The target was a DsrE family protein from Verrucomicrobiota, possibly a single domain of it. Its binding site combined helical surface with neighbouring strands and loops, and the binder was a nanobody of 117 residues. All structures and binding outcomes described here were computed, not measured.

Target sequence: MVAMGASRAGFRGKPMPVGSRHLTSRARVAYLRVVSVPVRKLGLLLSCAVTEPGFRHGVRLAQAALAGGVDVYLYCIDDGVTGVRDPELQSLRGRGLKLYACAYGAHQRGLPVDDTAAYAGLTVVSDLIASTDRFVSFN

Starting nanobody: QVQLQESGGGLVQPGGSLRLSCAASGSISGAEFIGWYRQAPGKQREPVAISPLYGSPNYAEPVKGRFTISRDNAQNKVYLQMNSLKPEDTAVYYCWLAEPGRPRLSWGQGTQVTVSS

This is the structural model for those sequences.
């Protein structure tokens, strides 16, 4: 069960797509004041290799969410395990990113398992889906 | 968190066999994955074998056909049968497992295997 944020009340702010808000606008306080139910916990699943555009898109969404004060949990699965050591991704850990990686995927790819991520099994993915306010995958 | 302790390592001649055991402090019957990694001096830790809860075990290419991973859920033990050993199999062998819902793997302390004439 994910803890609830503030309930919506009063007025509807501008609906901005999660992760695409590089702009604006204003995320201005007037429409966010008492009415929004903010995303407090964001889960991200990266299944594409570090060389694919989707991997970078996921990293950049994580960066933006962290800057907005969101708790970000990112799980590298399948080919995504090839990107665990990406410097941009690793720098986000210093900013609060919780980084996980699939132990099975690492084994299948001959990759070392170390402290660059919390290596874990697949039930962590289902736990993240159940406990985050939004869950987004990048292939 | 389950604690793991390896045993059964030792010195063996090329062509010989060893059976490694890994004793767990609690139930392993629900572990999503159980496996072995090894680390030779001066090298990175590398995968050896993995056994998912459902499905067939999988092996790293250098050991395929020679090593067999198994588990005894009743005794909470994991095994690695190592046959046709070669000098390049010399390493510290670590067992590990992934518990459901745990964000970190459980690792043993390691057991030394030395293959030398």
């Amino acid at each position: 069960m994910v803890a609830m944020g503030a309930s919506r009340a009063g007025f509807r702010g501008k609906p901005m797509p999660v992760g695409s808000r590089h702009l604006t606008s204003r995320a201005r306080v007037a429409y966010l004041r008492v009415v929004s139910v903010p995303v407090r916990k964001l889960g991200l699943l990266l299944s594409c290799a570090v060389t694919e555009p989707g991997f970078r898109h996921g990293v950049r969404l994580a960066q933006a969410a962290l800057a907005g004060g969101v708790d970000v949990y990112l799980y590298c699965i399948d080919d995504g395990v090839t990107g665990v050591r990406d410097p941009e991704l690793q720098s986000l850990r210093g900013r609060g990113l919780k980084l996980y990686a699939c132990a099975y995927g690492a084994h299948q790819r001959g990759l070392p398992v170390d402290d660059t991520a919390a290596y874990a099994g697949l039930t962590v993915v289902s736990d993240l889906i159940a406990s985050t306010d939004r869950f987004v995958s990048f292939n | 968190q389950v604690q793991l302790q390896e045993s059964g390592g030792g010195l063996v001649q090329p062509g010989g066999s060893l059976r490694l055991s890994c004793a767990a402090s609690g139930s392993i019957s629900g572990a999503e994955f159980i496996g072995w990694y090894r680390q030779a001096p001066g090298k990175q830790r590398e995968p050896v074998a993995i056994s998912p809860l459902y499905g067939s075990p999988n092996y790293a290419e250098p050991v395929k056909g020679r090593f067999t991973i198994s588990r005894d859920n009743a005794q909470n033990k994991v095994y690695l049968q190592m046959n046709s050993l070669k000098p390049e199999d010399t390493a510290v062998y670590y067992c590990w497992l992934a518990e459901p819902g745990r964000p970190r793997l459980s690792w043993g302390q390691g057991t030394q295997v030395t293959v030398s004439s």

With each chain numbered sequentially, not by an antibody scheme, the site lay between target Tyr100 and Asp127. The nanobody met it with all three binding loops (CDR1 to CDR3) and several framework residues. Each candidate was made from, and compared with, the best design so far, called the parent sequence.

The first candidate changed binder Arg102 to Ser in CDR3, where the arginine had only grazed target Ala120 and Val124. According to the prediction, the swap made the binder worse at holding the target, and it was dropped. The model could no longer place the binder reliably, a result that the arginine's faint contacts did not explain.

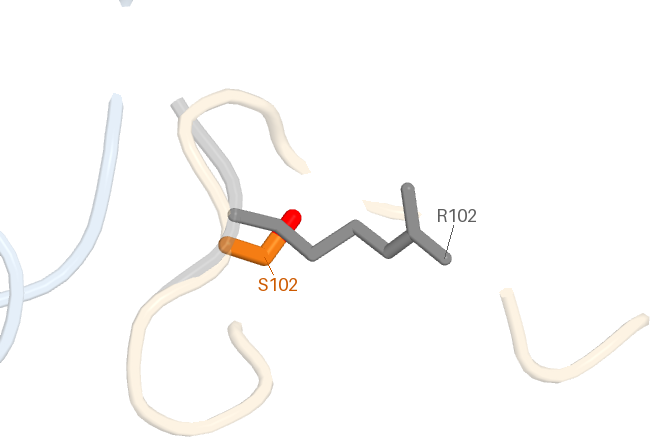
Binder Arg102 to Ser is shown with the old side chain gray and the new one orange; target residues, blue in close-ups, are too distant to appear. Here and below, any dashes link polar atoms that lie close in one sampled model; a bond that most other predictions lack is treated as absent in the text.

The next candidate combined Arg102 to Ile with Arg104 to Leu. Both binder arginines had made only light contact, the first with target Ala120 and Val124 and the second with target Tyr119 and Ala120. When the pair was introduced, predicted binding declined sharply, and the parent sequence stood. No dependable binding geometry emerged, and the loss could not be assigned to either swap.

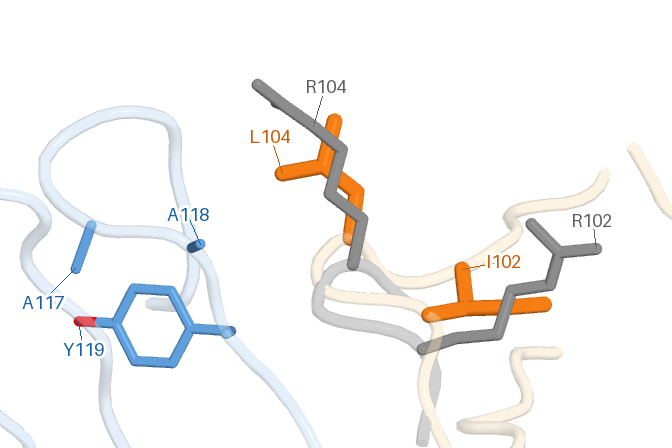
Binder Arg102 to Ile and Arg104 to Leu appear beside target Ala117, Ala118 and Tyr119.

In CDR2, binder Ile50 to Gln replaced a side chain that had rested against target Tyr104 and His107. So edited, the binder was expected to bind far less strongly, and the swap was rejected. Its position on the target became uncertain. The two target rings probably favored a compact, nonpolar neighbour over an amide, which is costly to bury without hydrogen-bond partners.

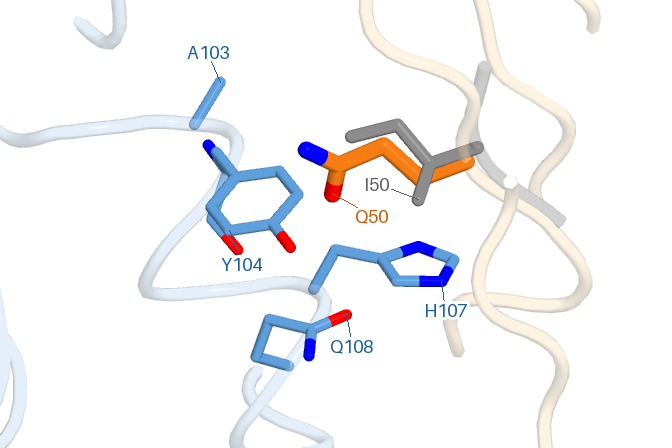
Binder Ile50 to Gln is overlaid on the parent's pose, with target Ala103, Tyr104, His107 and Gln108.

Binder Leu105 to Phe altered a CDR3 residue that had packed against target Ala103, Tyr119 and Ala120 and shared a backbone hydrogen bond with that tyrosine. The prediction made this candidate much worse at holding the target, so leucine stayed. No convincing complex was found, perhaps because a larger, rigid ring could not fit where the two backbones ran so close.

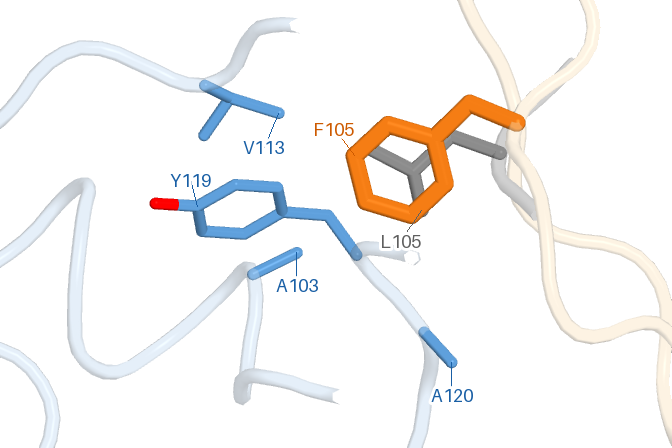
Binder Leu105 to Phe is drawn with target Ala103, Val113, Tyr119 and Ala120.

Another candidate paired binder Asn58 to Ser with Arg102 to Trp. The CDR2 asparagine had brushed target His107 and Gln108, as the arginine had brushed target Ala120 and Val124. With both swaps in place, modelled binding fell steeply, and neither was kept. The binder had no trustworthy placement, and the slight original contacts pointed to no clear cause.

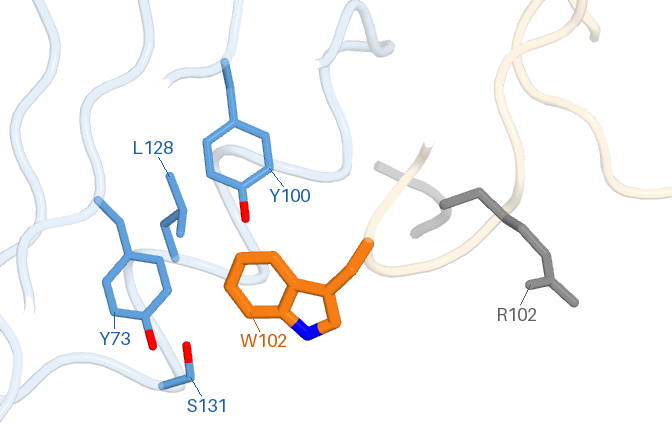
Binder Arg102 to Trp is shown with target Tyr73, Tyr100, Leu128 and Ser131.

In CDR1, binder Glu32 was changed to Arg. The glutamate had lain against target Gly121, Leu122 and Thr123, hydrogen bonding to the backbone of the latter two and to the threonine side chain. The edited binder was predicted to bind much less strongly and was set aside. Its docking was unresolved. A carboxylate can accept hydrogen bonds from backbone amides and a hydroxyl, a role that arginine, a longer and positively charged donor, presumably could not fill.

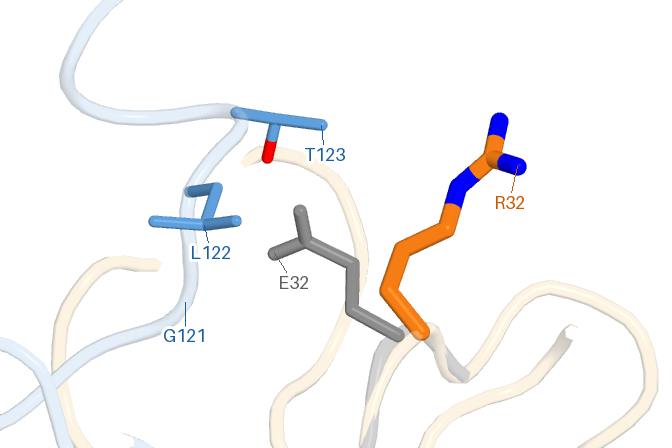
Binder Glu32 to Arg is overlaid on the parent's pose beside target Gly121, Leu122 and Thr123.

Binder Tyr59 to Met changed a CDR2 residue that had made no consistent contact with the target. According to the prediction, it made the binder better at holding the target, and this candidate became the parent sequence. Met59 only skimmed target His107, but its binder neighbour Asn58 gained a hydrogen bond to that histidine. The benefit therefore seemed indirect, with the more flexible methionine perhaps letting the adjacent residue settle into a better position.

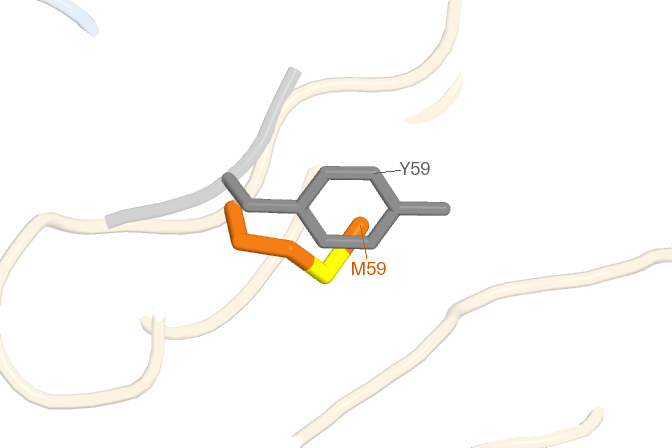
Binder Tyr59 to Met is shown with no target residue near enough to draw.

Binder Gly30 to Asn in CDR1 came together with Gly101 to Tyr in CDR3. Gly30 had lacked any lasting target contact, while the backbone of Gly101 had hydrogen bonded to target Thr123. When these swaps entered the parent sequence, computed binding improved, and both were carried forward. Tyr101 kept the backbone bond and added packing against target Thr123 and Asp127, whereas Asn30 still had no steady partner. An aromatic ring covering more surface was a plausible reason, although neither swap was tested alone.

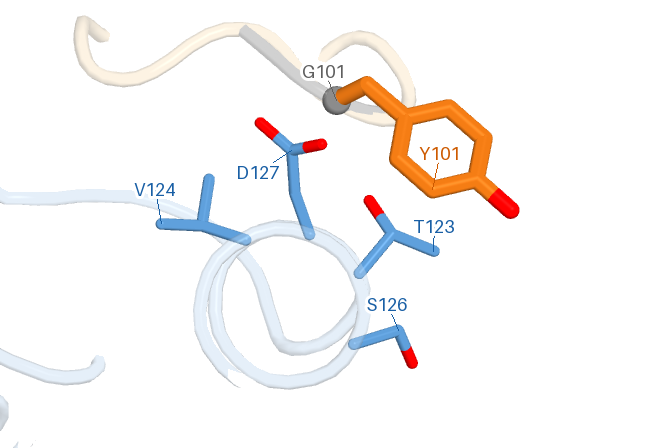
Binder Gly101 to Tyr appears with target Thr123, Val124, Ser126 and Asp127.

Binder Ile34 to Val shortened a CDR1 side chain that had not regularly touched the target. With this swap, the binder was expected to bind about as strongly as before, and the parent sequence was retained. Valine made no steady contact either, which suggested that the missing carbon mattered little to the interface.

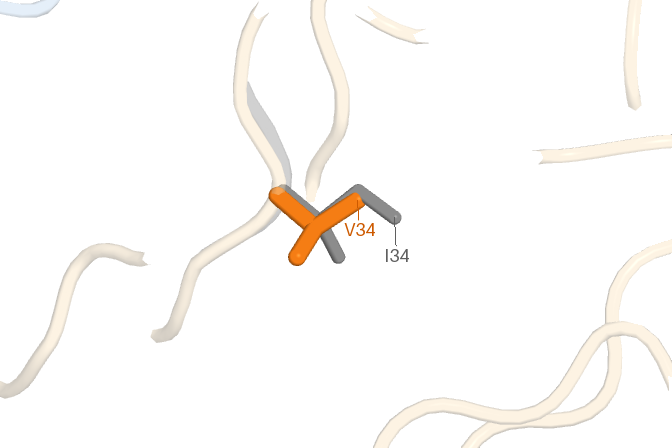
Binder Ile34 to Val is shown without target residues, none being close enough.

The following candidate joined binder Glu32 to Leu with Pro52 to Trp. The glutamate had supplied packing and hydrogen bonds along target Gly121 to Thr123, and the CDR2 proline had just reached target Tyr104. In the prediction, the pair left the binder far worse at holding the target, and both were discarded. No reliable complex resulted. Leucine could not reproduce the side-chain hydrogen bonds, and tryptophan may have crowded the interface, but their effects could not be separated.

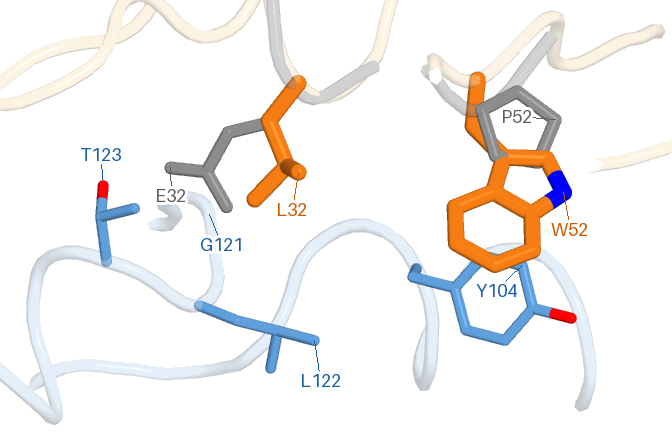
Binder Glu32 to Leu and Pro52 to Trp are overlaid on the parent's pose with target Tyr104, Gly121, Leu122 and Thr123.

Binder Ile50 to His revisited the residue lying against target Tyr104 and His107. When it was introduced, predicted binding declined greatly, and isoleucine remained. The binder's orientation was left in doubt. Histidine, like glutamine, is more polar than isoleucine and differently shaped, supporting the inference that this patch preferred a branched hydrocarbon.

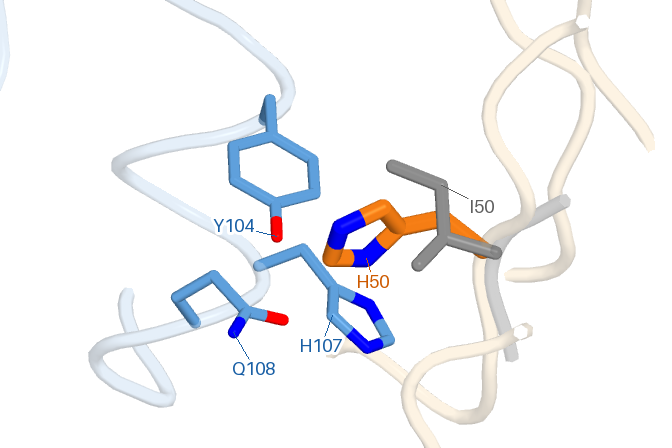
Binder Ile50 to His is overlaid on the parent's pose near target Tyr104, His107 and Gln108.

Binder Glu32 to Val was then combined with Tyr101 to His. Both old residues had hydrogen bonded to target Thr123, with the glutamate also contacting target Gly121 and Leu122, and the tyrosine target Asp127. Thus edited, the binder was predicted to bind far less strongly, and the candidate was abandoned. Its contacts could not be established. The histidine's share was unknown, but every candidate lacking Glu32 had fared very poorly, consistent with a need for its carboxylate.

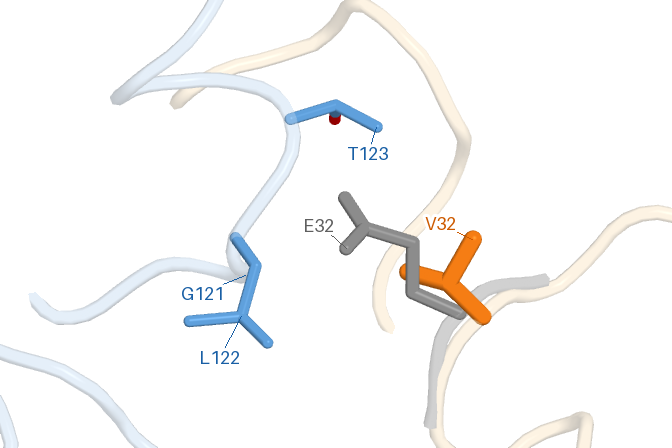
Binder Glu32 to Val is overlaid on the parent's pose with target Gly121, Leu122 and Thr123.

Binder Met59 to Tyr restored the original residue where methionine had lightly touched target His107. According to the prediction, the reversal weakened the binder's hold, so methionine was kept. Tyrosine also grazed that histidine, but the hydrogen bond gained earlier by binder Asn58 disappeared. This strengthened the inference that position 59 acted through its neighbour.

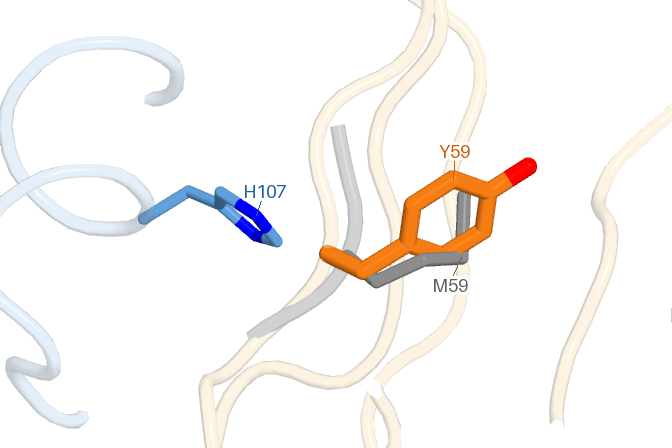
Binder Met59 to Tyr is drawn beside target His107.

Binder Arg104 to Gly removed a CDR3 side chain at a position in marginal contact with target Tyr119 and Ala120. When the swap was made, modelled binding improved, giving a new parent sequence. Gly104 formed a backbone-to-backbone hydrogen bond with target Tyr119, and binder Pro103 gained packing against target Val124. In exchange, binder Leu105 lost its bond to target Tyr119 and its packing on Ala120, and binder Phe33 lost its packing on target Leu122. Glycine's backbone freedom probably let the loop seat itself differently along the target strand.

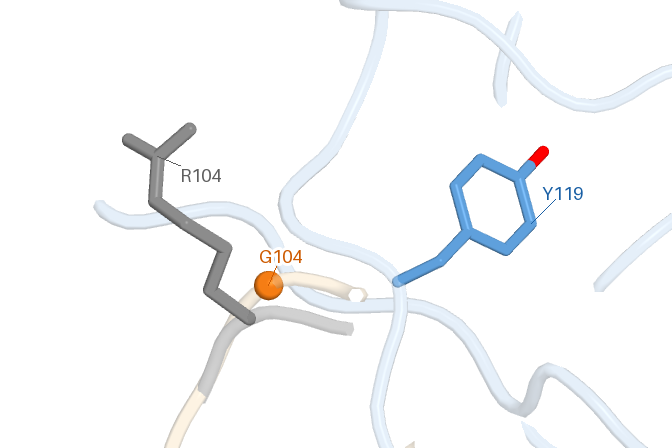
Binder Arg104 to Gly is shown with target Tyr119.

Binder Phe33 to Leu was tried together with Arg102 to Ser. The CDR1 phenylalanine had pressed against target Tyr104 and Gly121, while the arginine had scarcely met target Ala120 and Val124. With these swaps, the binder was expected to bind much less strongly, and neither was adopted. No credible arrangement of the complex remained. Losing aromatic packing may have contributed, but the serine swap had already been unfavorable alone in an earlier parent sequence.

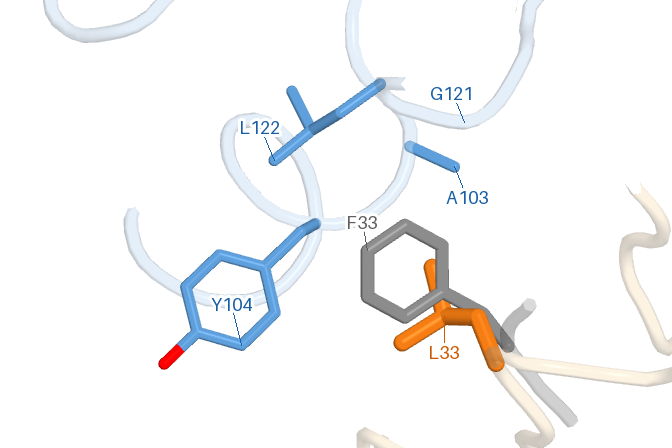
Binder Phe33 to Leu is overlaid on the parent's pose with target Ala103, Tyr104, Gly121 and Leu122.

The best design overall carried Gly30 to Asn, Tyr59 to Met, Gly101 to Tyr and Arg104 to Gly. It was predicted to bind far better than the starting nanobody, and its interface was modelled with confidence.

Final nanobody: QVQLQESGGGLVQPGGSLRLSCAASGSISNAEFIGWYRQAPGKQREPVAISPLYGSPNMAEPVKGRFTISRDNAQNKVYLQMNSLKPEDTAVYYCWLAEPYRPGLSWGQGTQVTVSS

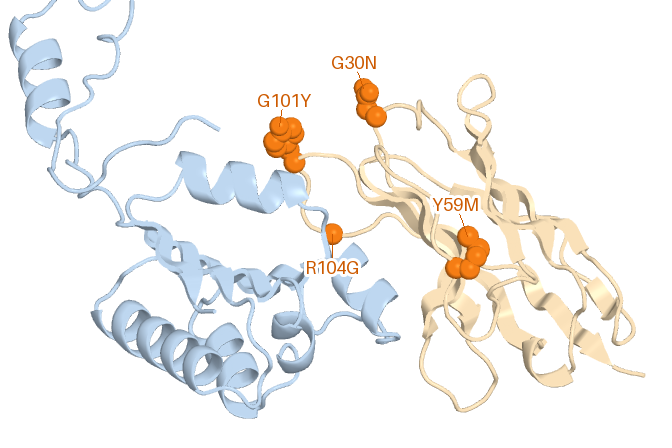
The final complex shows the target in pale blue and the binder in pale orange, with side chains that differ from the start as orange spheres.

Taken together, the predictions favored a binder with a carboxylate at position 32 to hydrogen bond with target Leu122 and Thr123, a branched nonpolar side chain at 50 against target Tyr104 and His107, and probably an aromatic ring at 33. They preferred methionine at 59, apparently to help binder Asn58 bond to target His107. In CDR3 they favored arginine at 102, glycine at 104 and leucine at 105, with tyrosine at 101 supported only alongside Asn30. Binder Tyr37, Gln44, Pro47, Trp96, Pro103 and Trp107 completed the interface but were never varied. The changes to avoid, by these predictions, were replacing binder Glu32, placing polar residues at 50, putting a bulky ring at 105, and giving up Arg102 merely because its contacts looked slight.